Researcher: The target is a bacterial NIPSNAP domain-containing protein: MIVEMRTYTLRPGTHPEYLKVYEAMGMEAQKEILGHMVGYYSTEIGPLNQIIHMWAYDSLDERSERRAKLMKDPRWQKMLPELRKYIKSQETKILVPAPFVKIPKID

The starting nanobody, numbered sequentially along its chain, is: QLQLVESGGGLVQAGGSLRLSCTASGSAEYMGWFRQGPGKEREFVAVILVRSGKGYYVDSVKGRFTISRDNAKNTLYLQMNSLKSEDTAVYYCAADEEGDDFWDYWGKGTRVTVSS

In silico complex, binder last:
């Protein structure tokens, strides 16, 4: 099992609008198609103006297949141009959970 | 910086076939085809997962178009069969190097015109 951690650096002060667009247009598609949302956060202290969200998969191959299916989804295609207006940059990490950790799932 | 060069566009009659090619200067996790018809926004056509070779398509082209890749030549293909007038567009090759859903690399496009 792996956890994908995605960090988006946003234009200052835009995370409320980012979250509105995401929830209205793409959240259900992403949850349905990726299957296991671990968490979805914005930064309050530290490097500001970031969205951090995490997804679990059994393998990198599963991740790649699920993300390819997401790319073809009409809800996701319609959302991306609207969401990209707020995003300055992105960083992705693939994490290995410690053996004593139960990975949470957000429904 | 990844560079993408499309070729293979042209004029074809409805019901005909064309194969588009895209030569890449490097590797990416996803490669794909987009198109822009006259007076329309650019739209998704197909994506290939480079490692597995599995393709995914917009519903309007499924069963008619096939995306594939020659890893040795670093070349992406789009086989377009049973072409329709609504397939008339400039076709763009694109790459998503890290799988971040924000296609960062684009070719200049190749024109496909489908006449009746």
């Amino acid at each position: 099992m792996i956890v994908e951690m995605r960090t988006y650096t946003l234009r200052p002060g835009t995370h409320p609008e980012y979250l509105k667009v995401y929830e209205a247009m793409g959240m259900e598609a992403q949850k349905e198609i990726l299957g296991h949302m671990v968490g979805y956060y914005s930064t309050e202290i530290g490097p500001l103006n970031q969205i951090i969200h995490m997804w679990a998969y059994d393998s990198l191959d599963e991740r790649s297949e699920r993300r390819a299916k997401l790319m073809k989804d009409p809800r996701w295609q319609k959302m991306l141009p609207e969401l990209r207006k707020y995003i300055k940059s992105q960083e992705t990490k693939i994490l290995v959970p410690a053996p004593f950790v139960k990975i949470p799932k957000i429904d | 910086q990844l560079q993408l060069v499309e070729s293979g566009g042209g004029l074809v009659q409805a019901g005909g076939s064309l194969r588009l090619s895209c030569t890449a200067s490097g590797s990416a996790e996803y490669m794909g085809w987009f198109r822009q018809g006259p007076g329309k926004e650019r739209e998704f056509v197909a994506v290939i997962l480079v490692r597995s070779g599995k393709g995914y398509y917009v519903d309007s082209v499924k069963g008619r178009f096939t995306i594939s890749r020659d890893n040795a030549k670093n070349t992406l293909y789009l086989q377009m069969n049973s072409l329709k007038s609504e397939d008339t567009a400039v076709y763009y090759c694109a790459a998503d190097e890290e799988g971040d859903d924000f296609w960062d690399y684009w070719g200049k496009g190749t024109r496909v015109t489908v006449s009746s």

Modeller: All structures and changes in binding here are computed predictions, with no measurement to confirm them.

Researcher: What does Y56R, at the edge of the nanobody's CDR2, do?

Modeller: It is predicted to be strongly deleterious. Y56 lies against A68, K69 and K72 on a target helix, whereas the arginine candidate cannot be placed reliably. A positive charge beside those lysines is plausibly unwelcome. The starting design remains the incumbent.

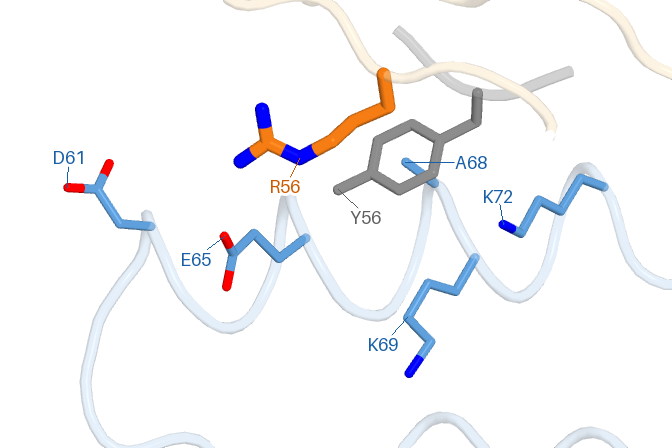
Y56R near target D61, E65, A68, K69 and K72, with the old side chain gray, the new one orange and target residues blue. These views use one predicted model apiece and draw its polar contacts as dashes; the description keeps to bonds found in a majority of the models.

Researcher: And L49I, within CDR2?

Modeller: This candidate is predicted to bind far better and becomes the incumbent. Isoleucine keeps leucine's contacts with target S64 and E65 and also reaches A68. The binder's V47 now meets A68 too, although its E29 loses a hydrogen bond to S64. Branching nearer the backbone may fit this helix face more snugly.

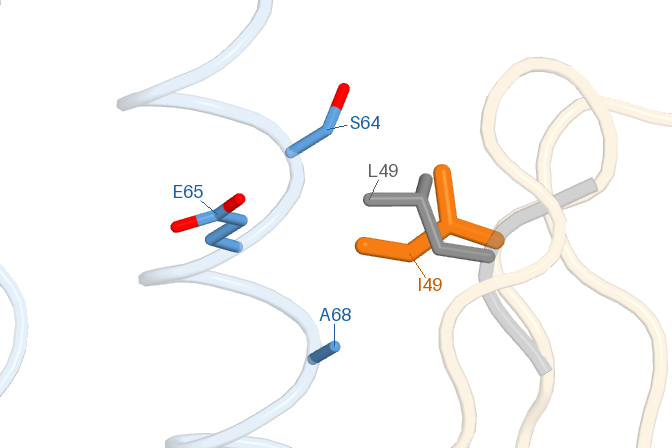
L49I beside target S64, E65 and A68.

Researcher: With I49 in place, how does Y30W/I49M/D101T fare?

Modeller: Predicted binding is far worse. In CDR1, W30 retains tyrosine's packing but lacks its hydrogen bond to the target's S64 backbone. M49 only grazes the helix. In CDR3, T101 trades salt bridges with target R6 and R67 for contact with M71 and a hydrogen bond to W76. Any of these substitutions could be responsible.

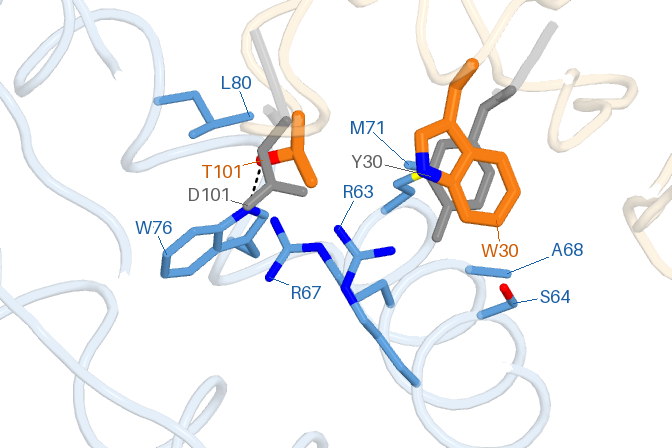
Y30W and D101T with target R63, S64, R67, A68, M71, W76 and L80.

Researcher: What about I49N alone?

Modeller: That is predicted to be highly deleterious. Isoleucine's fit against target S64, E65 and A68 gives way to an uncertain binding arrangement. Asparagine is similar in size but polar, which suggests this spot needs a nonpolar surface.

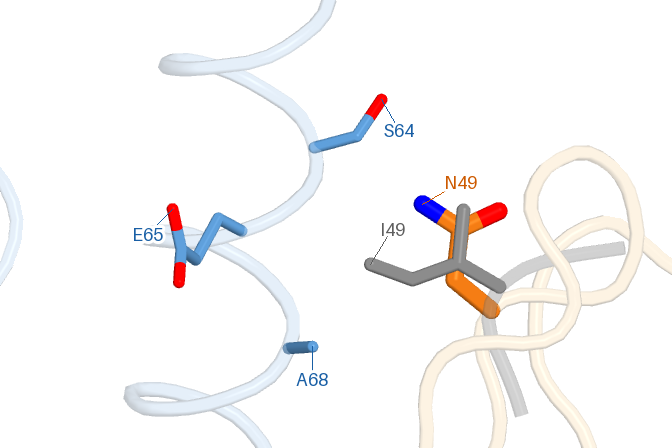
I49N with target S64, E65 and A68.

Researcher: How does F102W in CDR3 compare?

Modeller: It is predicted to be neutral, so the incumbent stays. Phenylalanine touches target L80, R84, I87 and Q90, while tryptophan keeps only R84 and I87. Elsewhere, binder V47 gains contact with target M71 and binder K54 loses its salt bridge to E65, among other shifts. Gains and losses may roughly cancel.

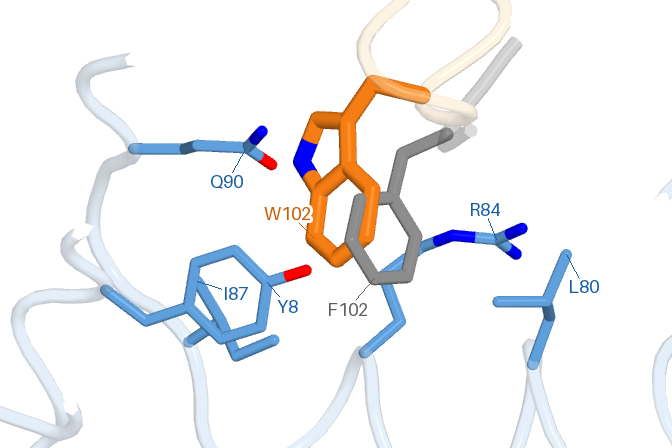
F102W among target Y8, L80, R84, I87 and Q90.

Researcher: What comes of R51K/G99N/D100G, spanning CDR2 and CDR3?

Modeller: The combination is predicted to be beneficial and is carried forward. K51 gives up arginine's salt bridge to target D61. N99 keeps the backbone hydrogen bond to target R6 and adds packing against T92. G100 loses contact with target Q90, but its backbone bonds to R67 as well as R6. Binder D96 and D101 also gain contacts with target M71 and Y8, respectively. Glycine's flexibility might help the loop settle, though no substitution can be credited individually.

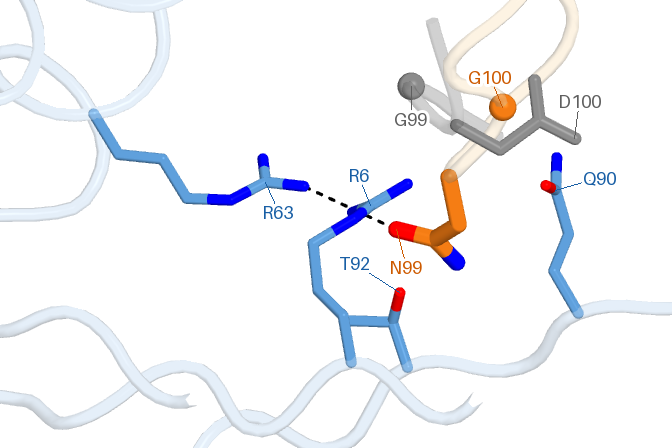
G99N and D100G near target R6, R63, Q90 and T92.

Researcher: On that incumbent, what does F102Y do?

Modeller: It is predicted to bind worse. The ring leaves target I87 and Q90 for R67, L70, M71 and W76, and hydrogen-bonds to R67. Meanwhile, binder D101 loses its salt bridge to R67, and N99 its backbone bond to target R6. Accommodating the hydroxyl seems to disturb the neighbouring loop.

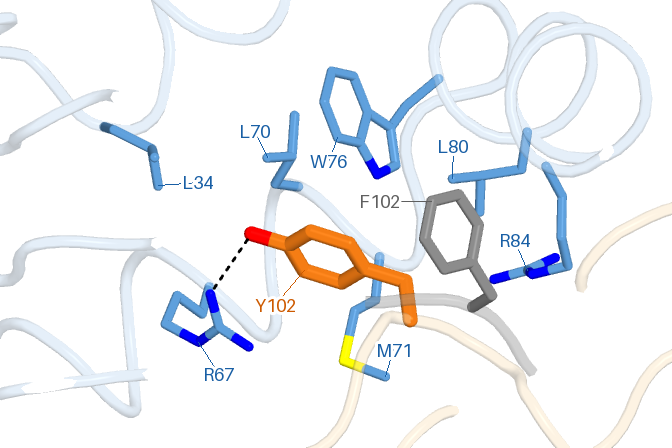
F102Y with target L34, R67, L70, M71, W76, L80 and R84.

Researcher: And F102M?

Modeller: Methionine is also predicted to be deleterious. It still reaches target L80 and I87, but no longer R84 or Q90. A slender, flexible chain probably covers this patch less fully than a flat ring.

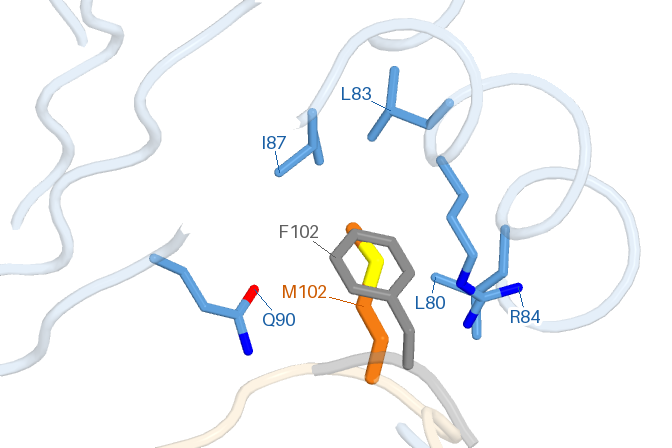
F102M beside target L80, L83, R84, I87 and Q90.

Researcher: Back in CDR2, how does I49H do?

Modeller: Much worse binding is predicted. The candidate has no dependable placement, so histidine's contacts are unknown. Its wider, polar ring may be a poor match for the helix surface where isoleucine sits.

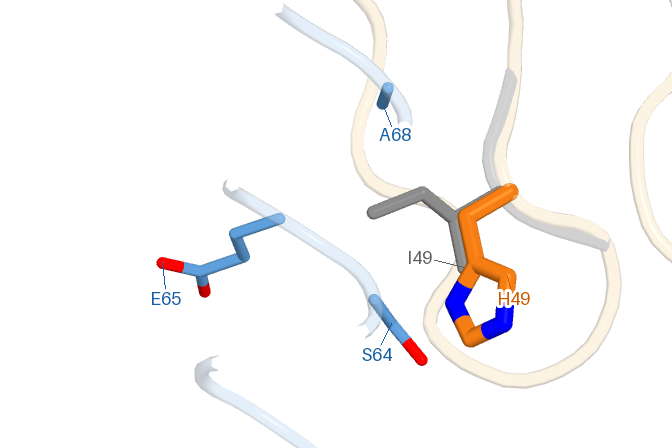
I49H, with the variant laid onto the earlier design's pose, beside target S64, E65 and A68.

Researcher: What is the outcome for Y56L/N99D/D101I?

Modeller: Together they are predicted to be strongly deleterious. L56 keeps tyrosine's packing partners, but D99 loses the backbone bond to target R6 and scarcely reaches T92. I101 rests against target I87 and Q90, abandoning the salt bridges to R6 and R67 and the hydrogen bond to Y8. Losing that polar network is a likely cost, though it is not isolated here.

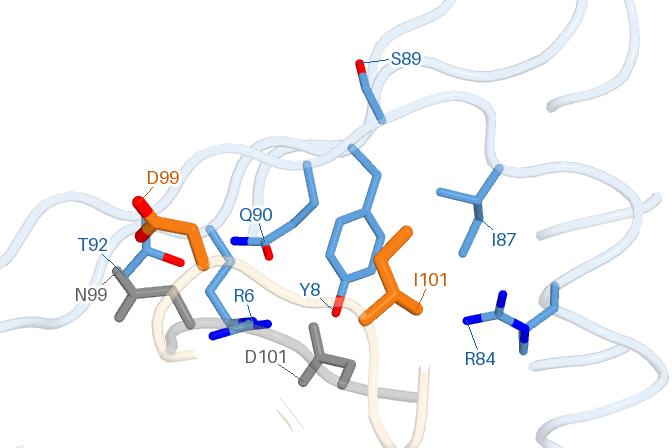
D101I and N99D with target R6, Y8, R84, I87, S89, Q90 and T92.

Researcher: What about K54D in CDR2?

Modeller: This candidate is predicted to bind far worse. Lysine forms a salt bridge with target E65, whereas aspartate finds no lasting partner, and binder V47 loses touch with target A68. The reversal probably turns attraction to E65 into repulsion.

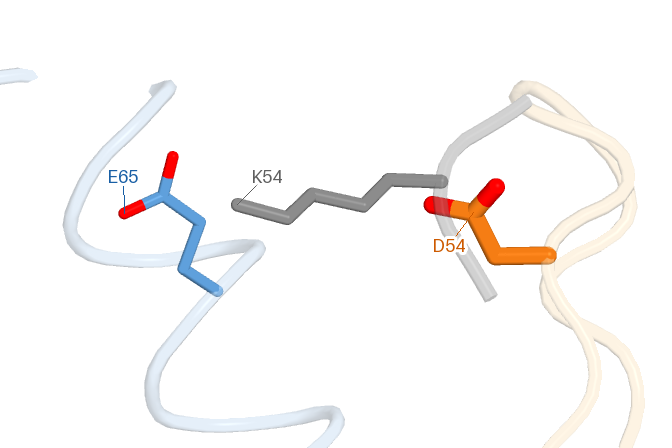
K54D and target E65.

Researcher: How does E29D/Y56F/F102T compare?

Modeller: It is predicted to be deleterious. The shorter D29 loses the salt bridge to target R63. F56 still lies along the helix, touching target E65 instead of K72. T102 keeps target L80 and R84, hydrogen-bonding to the latter, but lets go of I87 and Q90. Reduced reach may be the problem, but the effects cannot be separated.

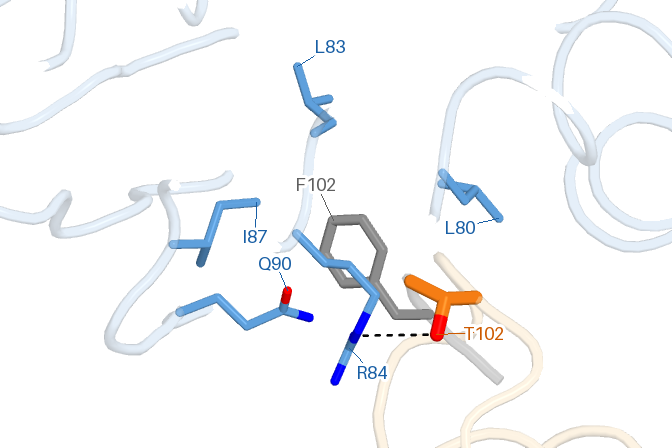
F102T among target L80, L83, R84, I87 and Q90.

Researcher: And D96I, near the start of CDR3?

Modeller: That is predicted to be highly beneficial, making it the new incumbent. Both residues touch target M71, and binder F102 now also contacts target Y8. The contacts alone hardly explain so large a gain. Isoleucine plausibly suits methionine's nonpolar side chain and avoids the cost of partly burying a charge.

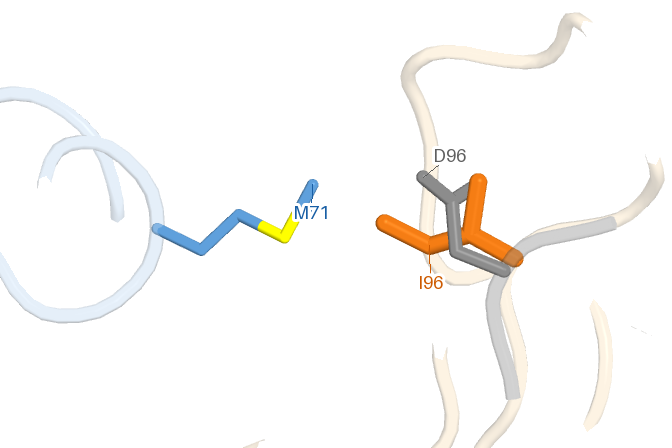
D96I beside target M71.

Researcher: From there, what does I96S/G100S/F102E do?

Modeller: Predicted binding is worse. S96 only brushes target M71, while S100 preserves the backbone bond to R67. E102 forms a salt bridge with target R84 and still touches L80, but loses Y8, I87 and Q90. The new charge pair apparently fails to repay the lost packing.

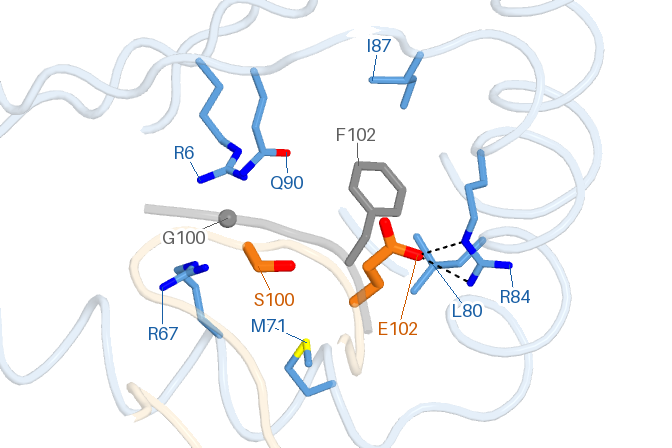
F102E and G100S with target R6, R67, M71, L80, R84, I87 and Q90.

Researcher: What about W103L, further along CDR3?

Modeller: The prediction is neutral, and W103 is retained. Leucine contacts target M71 as tryptophan does. Around it, binder F44 replaces Y30 against M71, and binder F34 replaces F44 against target Q77. A smaller hydrophobic side chain seems sufficient here.

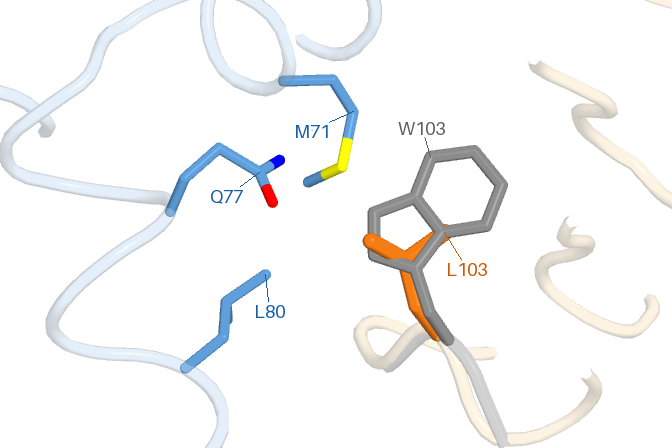
W103L near target M71, Q77 and L80.

Researcher: How does I49L/N99F/F102D fare?

Modeller: It is predicted to bind much worse. L49 loses target A68. F99 exchanges the bond to target R6 and contact with T92 for packing against L60 and I94. D102 offers just a salt bridge to target R84 in place of phenylalanine's broad contact. Binder I96 also parts from M71, so the damage may be spread across the interface.

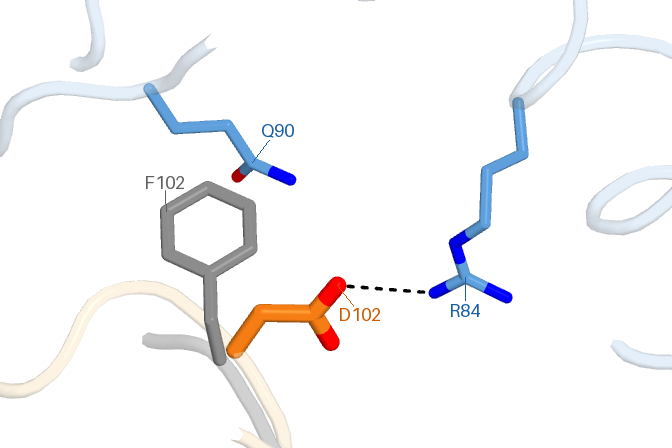
F102D, with the old binder laid onto the new pose, near target R84 and Q90.

Researcher: And N99Y by itself?

Modeller: It is predicted to be neutral, leaving the incumbent unchanged. Tyrosine keeps both the backbone hydrogen bond to target R6 and the contact with T92. Because that bond uses the main chain, there may be some freedom in the side chain.

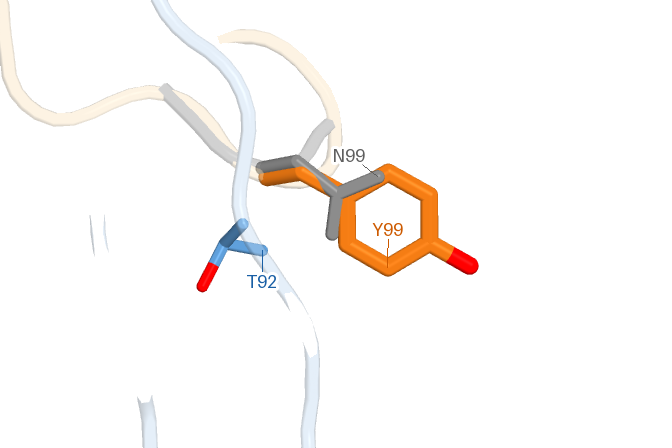
N99Y beside target T92.

Researcher: Which candidate ranks best overall?

Modeller: The one carrying L49I/R51K/D96I/G99N/D100G, which is predicted to bind far better than the start: QLQLVESGGGLVQAGGSLRLSCTASGSAEYMGWFRQGPGKEREFVAVIIVKSGKGYYVDSVKGRFTISRDNAKNTLYLQMNSLKSEDTAVYYCAAIEENGDFWDYWGKGTRVTVSS

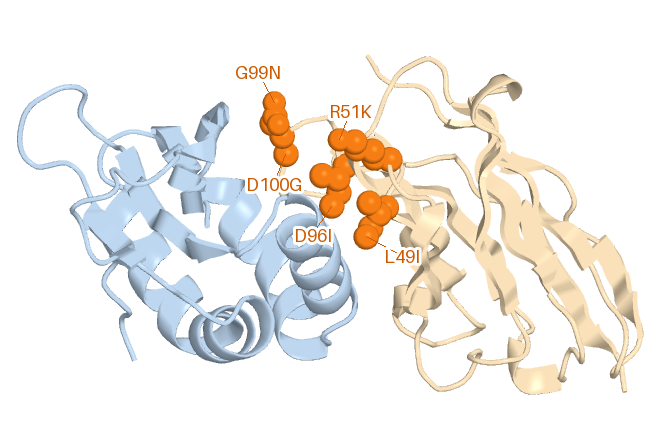
The whole final complex, with the target pale blue, the binder pale orange and side chains that differ from the start as orange spheres.

Researcher: What does this target want from a binder?

Modeller: The predictions favor well-fitted nonpolar side chains along the target helix from S64 to M71, flanked by complementary charges. The clearest preferences are binder I49 against target A68, I96 against M71, positive K54 opposite E65, and Y56 rather than arginine beside K69. At binder position 102 they favor phenylalanine against target Y8, L80, R84, I87 and Q90, with tryptophan tolerated.

The modelled interface also pairs acidic binder residues with target arginines: E29 with R63, D101 with R6 and R67, and D104 with R84. Binder Y30 and the backbone at 99 and 100 add hydrogen bonds, though no candidate isolates the value of these interactions. Leucine is acceptable at binder position 103, and tyrosine at 99.

The predictions argue against polar residues at binder position 49, aspartate at 54 or 96, and tyrosine or methionine at 102. Small or acidic residues at 102 also look unfavorable, though they appear only in combinations. Shape seems to matter alongside hydrophobicity, since even leucine at 49 is predicted to bind far worse than isoleucine.